The signal recognition particle 19 kDa protein from Sulfolobaceae poses a problem of mixed chemistry. At the site considered here, a helix interleaves nonpolar side chains with amides and a lysine, next to a short strand and loops bearing valine, proline and aspartate. A binder must cover the nonpolar surface without stranding polar groups away from both water and hydrogen-bond partners.

Target sequence: MSLRDYKGEKVAIWLAYFLASSRGKGRKVKKIGEKRIDFNSLLVICQKLGLDPVPFPDKIHPATGIPGLIMVNKIEGKYKIIKMIMKEILK

Starting nanobody (VHH) sequence: EVQLVESGGGLVQPGGSLTLSCAASGFTISSSIMAWYRQAPGKKRELVAYILLSGNTRYMKSVKGRFTISRDNAKNSVYLQMNSLRAEDTAVYYCAAFSTNPYSEYWGQGTLVTVSS

This is the structural model for those sequences.
Amino acid sequence: MSLRDYKGEKVAIWLAYFLASSRGKGRKVKKIGEKRIDFNSLLVICQKLGLDPVPFPDKIHPATGIPGLIMVNKIEGKYKIIKMIMKEILK
Amino acid sequence: EVQLVESGGGLVQPGGSLTLSCAASGFTISSSIMAWYRQAPGKKRELVAYILLSGNTRYMKSVKGRFTISRDNAKNSVYLQMNSLRAEDTAVYYCAAFSTNPYSEYWGQGTLVTVSS
Repeated sequence: MSLRDYKGEKVAIWLAYFLASSRGKGRKVKKIGEKRIDFNSLLVICQKLGLDPVPFPDKIHPATGIPGLIMVNKIEGKYKIIKMIMKEILK
Repeated sequence: EVQLVESGGGLVQPGGSLTLSCAASGFTISSSIMAWYRQAPGKKRELVAYILLSGNTRYMKSVKGRFTISRDNAKNSVYLQMNSLRAEDTAVYYCAAFSTNPYSEYWGQGTLVTVSS
């Protein structure tokens, strides 16, 4: 694998960002009522968005105890990436 | 019609090996995230391994180093090589595919693996 292929820095996207009960406990989006996302749909969305995801389904988000981490290429600022994902979730 | 058909399950002694196969029809696996899951009696279905479009793989901690997921896009098939089998690996093993546009998930019927003396 060439260094050119490894140019992207990855950032952490936790499933908890979309499920946590409050922003103080790690939720990073507006609460979306009864809509739920699971780890596999988050992973597929990250792949669809060209984020080159690396899944760690057993990693535990410290503040919430919610499992599910995906490392993604940092093609944008983290909040913009989260908003891109939310747009896909709400479709 | 989309189908995933698992095969290769059976009875094996502790320390033994099995290869599970998953043949896909009705879609091309090269555009999907493929996975193996398992469900032991009285337990929830749990992930065993992913293989991504990039070829990157991920394994649950308890199987890492013992199991290997692979795909053969030319045969439209996914495999799980299981080595150093233990009693706690006893379960029905399911092949799954996760696709986009729109989001779709497909599941096989499952194949039973029993690890017993």

Residues are numbered sequentially along each chain, not by an antibody scheme. Each step applied one edit to the baseline, the highest-ranked design up to that point. All structures and effects on binding were computed, and none was measured.

## Step 1: S99Y

S99Y, in CDR3, left predicted binding essentially unchanged. The binder's Ser99 had only grazed target Val44, and the tyrosine variant could not be placed reliably, so contacts offered no explanation. Serine was retained.

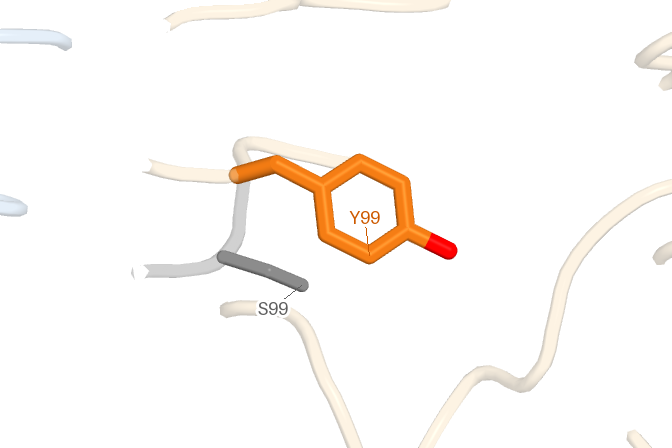
S99Y, with no target residue near enough to draw; close-ups show the old side chain in gray, the new in orange and target residues in blue. Here and below, any dashes link polar atoms that lie close in one sampled model; the discussion ignores those that don't recur across predictions.

## Step 2: F98N

The neighbouring edit F98N was predicted to destabilize the complex and was dropped. The binder's Phe98 had rested against target Asn40, whereas the asparagine variant had no dependable pose. A small amide probably could not replace the ring's broad nonpolar face.

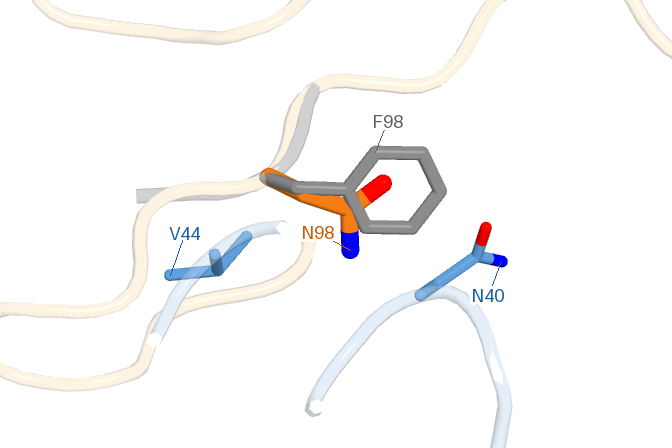
F98N laid onto the baseline pose, with target Asn40 and Val44.

## Step 3: T100M

With T100M, also in CDR3, predicted binding was about the same, and the baseline stood. Methionine packed against target Val44 and Lys48 just as threonine had, its extra length bringing no new partner.

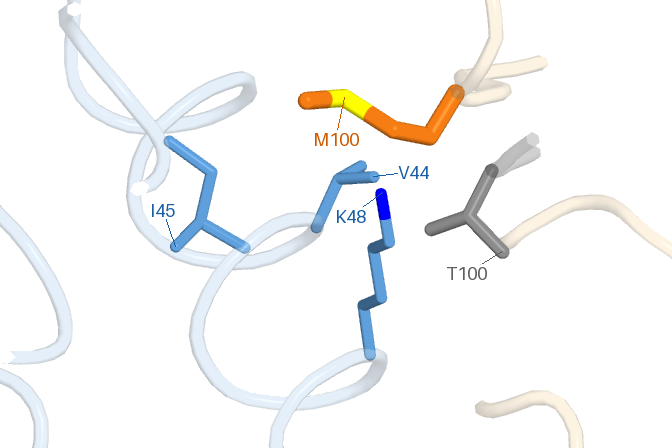
T100M beside target Val44, Ile45 and Lys48.

## Step 4: L53T

The CDR2 edit L53T improved predicted binding and entered the baseline. Leucine had simply leaned on target Gln47. Threonine kept that packing and added hydrogen bonds to Gln47 through both side chain and backbone. The likely advantage was that a compact, hydroxyl-bearing residue could satisfy the glutamine's polar groups, which a hydrocarbon could only cover.

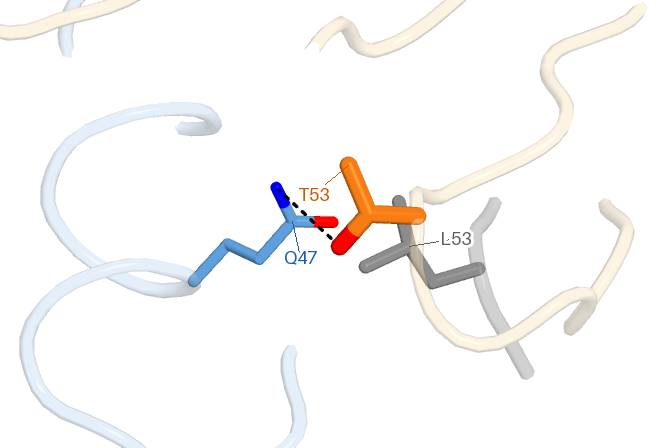
L53T beside target Gln47.

## Step 5: L52N

L52N, next door in CDR2, ranked far lower and was rejected. The binder's Leu52 had made only glancing contact with target Gln47 and Pro53, and the variant's placement was uncertain. Such light contacts did not explain so large a loss, although leucine may have supported the shape of the loop.

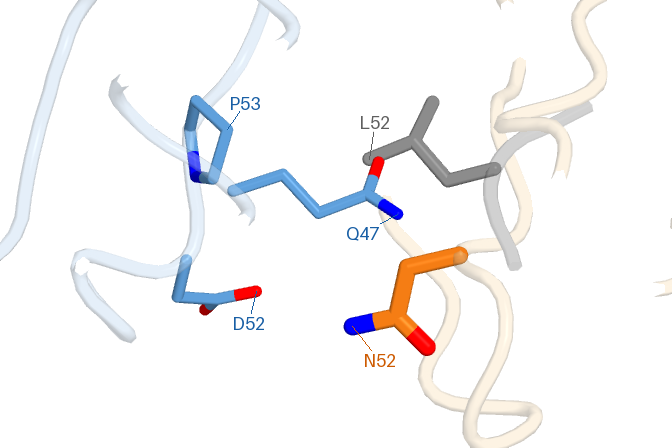
L52N with target Gln47, Asp52 and Pro53.

## Step 6: R58F

R58F, in CDR2, was predicted to stabilize the complex greatly and was carried forward alongside L53T. Both residues packed against target Val54 and Pro55, so the partners stayed the same while the chemistry changed. A rigid, uncharged ring plausibly suited this nonpolar patch better than a flexible arginine, whose charge is costly to withdraw from water.

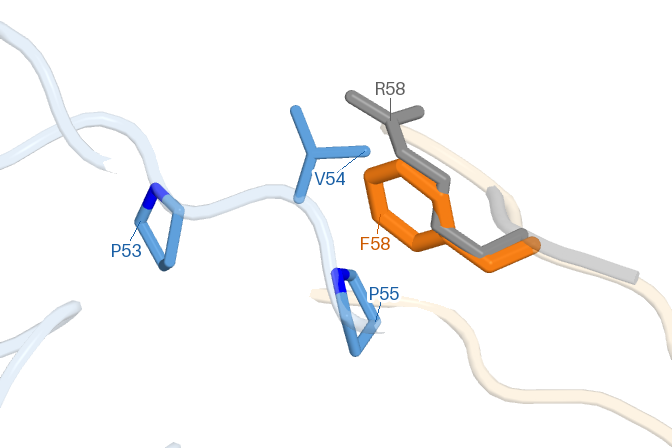
R58F beside target Pro53, Val54 and Pro55.

## Step 7: Y50F

Y50F, in CDR2, reduced predicted binding and was not kept. The binder's Tyr50 had contacted target Phe39, Asn40, Leu43 and Pro55 while hydrogen-bonding to Asn40. Phenylalanine lost that bond and the Pro55 contact, and new packing between binder Leu52 and target Pro53 did not compensate. Since the two side chains differ only by a hydroxyl, that group appeared to matter.

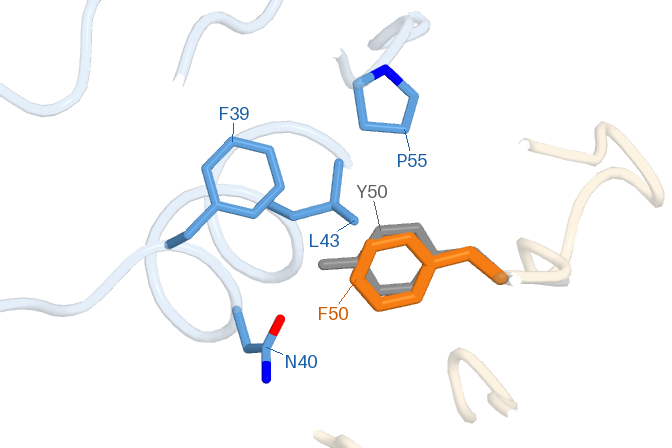
Y50F among target Phe39, Asn40, Leu43 and Pro55.

## Step 8: T100Q

The predicted effect of T100Q was neutral, so threonine stayed. Glutamine preserved the packing on target Val44 and Lys48, suggesting that this CDR3 contact accepted a polar side chain as readily as methionine.

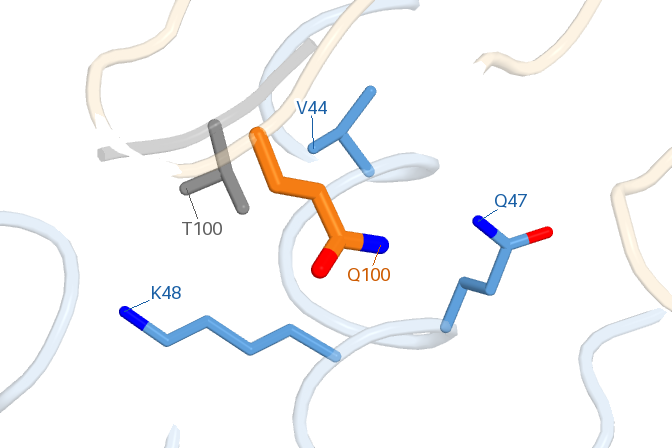
T100Q with target Val44, Gln47 and Lys48.

## Step 9: S31L

S31L, in CDR1, ranked about level with the baseline and was not adopted. Serine had brushed target Gln47, and leucine found no consistent partner. The added hydrophobic surface apparently lay outside the useful interface.

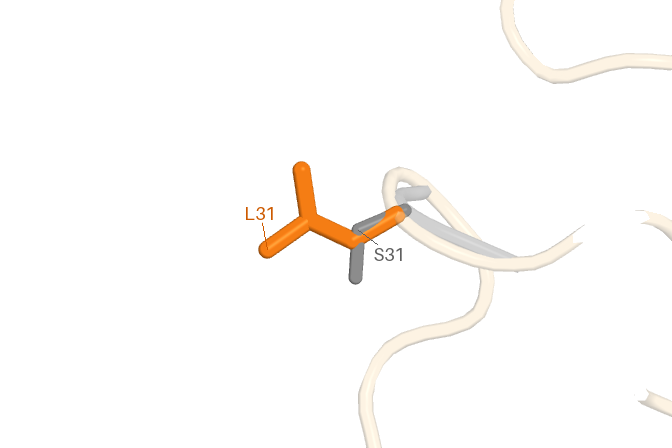
S31L, with no target residue close enough to be shown.

## Step 10: Y103L

Predicted binding was likewise unchanged by Y103L in CDR3, and tyrosine remained. Its ring had lain against target Asn40, Ser41 and Val44, while leucine touched Ser41 and Ile45. One patch of helix contact seemed to have been traded for another of similar value.

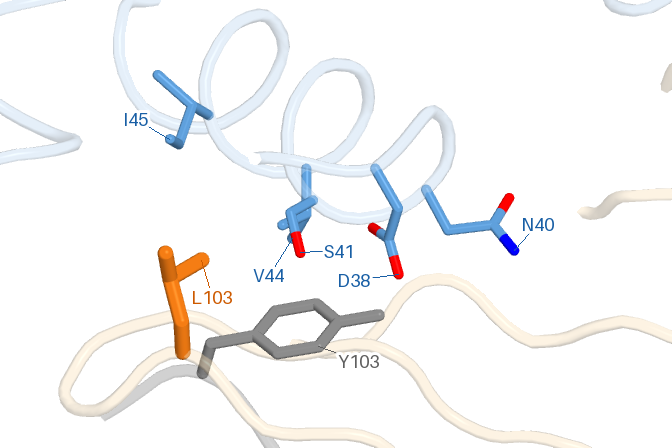
Y103L near target Asp38, Asn40, Ser41, Val44 and Ile45.

## Step 11: L52N

Repeated on the baseline that now carried Phe58, L52N had a strongly negative predicted effect and was discarded. Leucine again only skimmed target Gln47 and Pro53, and the asparagine variant again lacked a reliable pose. The cause remained unclear, but the penalty held with either arginine or phenylalanine at binder position 58.

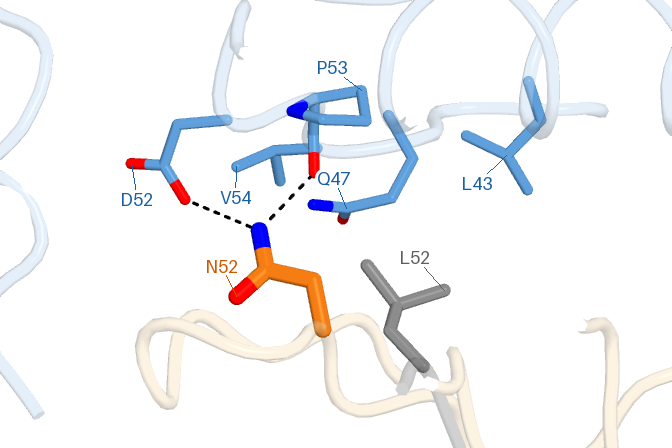
L52N with target Leu43, Gln47, Asp52, Pro53 and Val54.

## Step 12: T100Y

T100Y made no appreciable difference to predicted binding, leaving the baseline in place. Tyrosine kept the contacts with target Val44 and Lys48, reached Ile45 and hydrogen-bonded to Glu88. Meanwhile, binder Asn101 lost its hydrogen bond to target Lys48, so gains and losses may have cancelled.

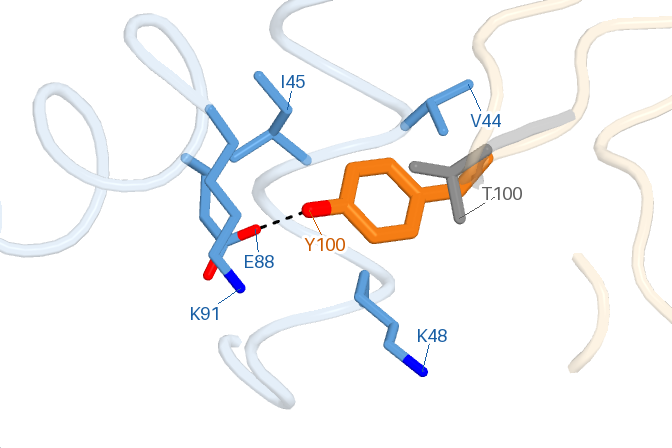
T100Y with target Val44, Ile45, Lys48, Glu88 and Lys91.

## Step 13: Y50M

Y50M was predicted to destabilize the complex severely and was set aside. Of tyrosine's target partners, methionine retained only Leu43, and the hydrogen bond to Asn40 disappeared. Nearby contacts shifted too: binder Phe58 exchanged target Val54 for Pro57, binder Leu52 gained target Pro53, and binder Met60 left target Asp58. The tyrosine ring may therefore have helped to seat the surrounding interface.

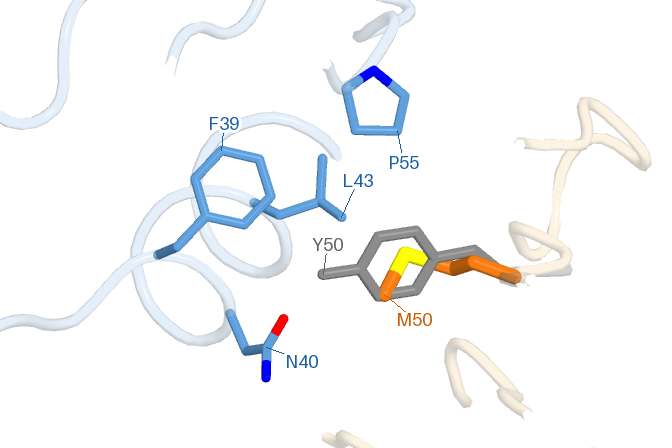
Y50M among target Phe39, Asn40, Leu43 and Pro55.

## Step 14: F58I

The F58I variant ranked lower, so phenylalanine was preserved. Isoleucine held target Pro55 but lost Val54, although the binder's framework Leu47 picked up target Pro57. Hydrophobicity alone seemed insufficient here, as the shorter, branched side chain did not span both strand residues.

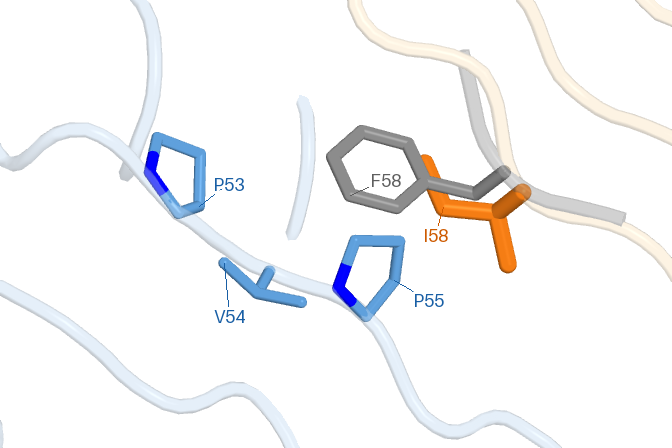
F58I beside target Pro53, Val54 and Pro55.

## Step 15: Y50I

Y50I sharply reduced predicted binding and was rejected. Like methionine, isoleucine touched only target Leu43, giving up Phe39, Pro55 and both the packing and the hydrogen bond at Asn40. Binder Leu47 gained target Pro57, while binder Met60 lost target Asp58. The matching outcomes suggested that an aliphatic group could not reproduce the ring's coverage.

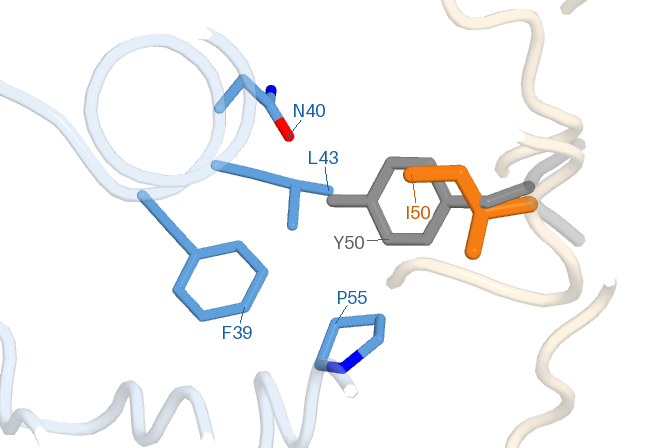
Y50I with target Phe39, Asn40, Leu43 and Pro55.

## Step 16: F98H

For F98H, the predicted effect was large and negative, and the baseline stood. Histidine still packed on target Asn40, so the contacts did not account for the drop. Taken with F98N, the result suggested that this CDR3 position depended on phenylalanine's size or nonpolar character, which a smaller, polar ring did not supply.

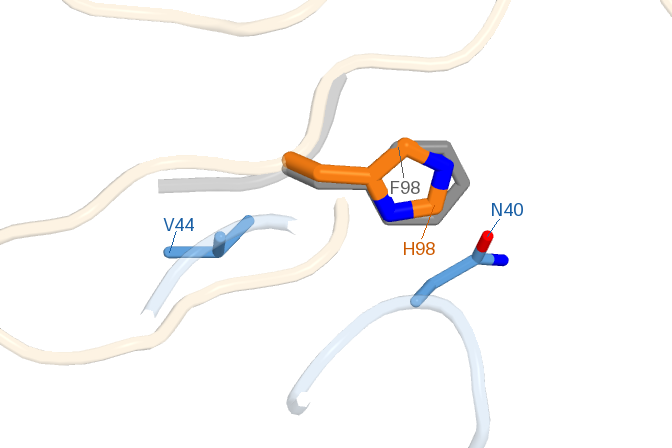
F98H beside target Asn40 and Val44.

## Step 17: Y50E

Y50E ranked far lower than the baseline and was not carried forward. Tyrosine's packing and its hydrogen bond to target Asn40 gave way to a model with no trustworthy pose. Glutamate presumably combined the loss of the ring with an unfavourable charge near the target's nonpolar Phe39, Leu43 and Pro55.

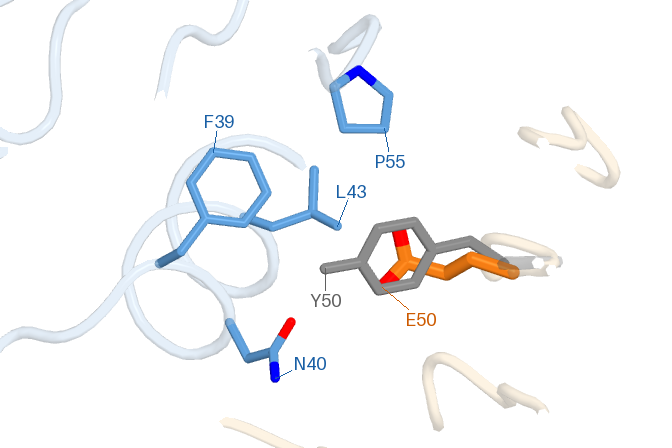
Y50E laid onto the baseline pose, with target Phe39, Asn40, Leu43 and Pro55.

## The resulting design

The best design overall carried L53T+R58F. It ranked far higher than the start, and its interface was predicted with confidence.

Final sequence: EVQLVESGGGLVQPGGSLTLSCAASGFTISSSIMAWYRQAPGKKRELVAYILTSGNTFYMKSVKGRFTISRDNAKNSVYLQMNSLRAEDTAVYYCAAFSTNPYSEYWGQGTLVTVSS

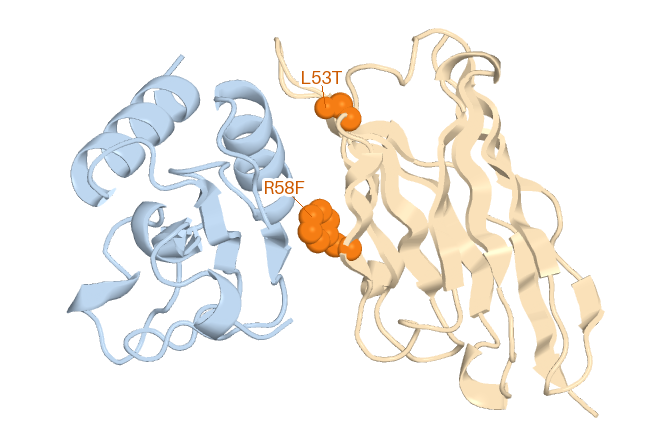
The whole final complex, with the target in pale blue, the binder in pale orange and the side chains changed by L53T+R58F as orange spheres.

The predictions favoured a binder whose CDR2 matched each part of the site: tyrosine at position 50 to cover target Phe39, Leu43 and Pro55 while bonding to Asn40, a small hydrogen-bonding threonine at 53 facing target Gln47, and phenylalanine at 58 across target Val54 and Pro55. They also favoured keeping the binder's nonpolar Leu52 and Phe98, despite their sparse contacts. Binder Ile33 packed on the target helix, and binder Tyr37 and Asn101 hydrogen-bonded to target Asn40 and Lys48 respectively, but these positions were never edited.

Binder positions 31, 99, 100 and 103 tolerated the substitutions tried without predicted gain. The changes to avoid, according to the models, were removing the hydroxyl or especially the ring at 50, using arginine or isoleucine at 58, and placing polar side chains at 52 or 98.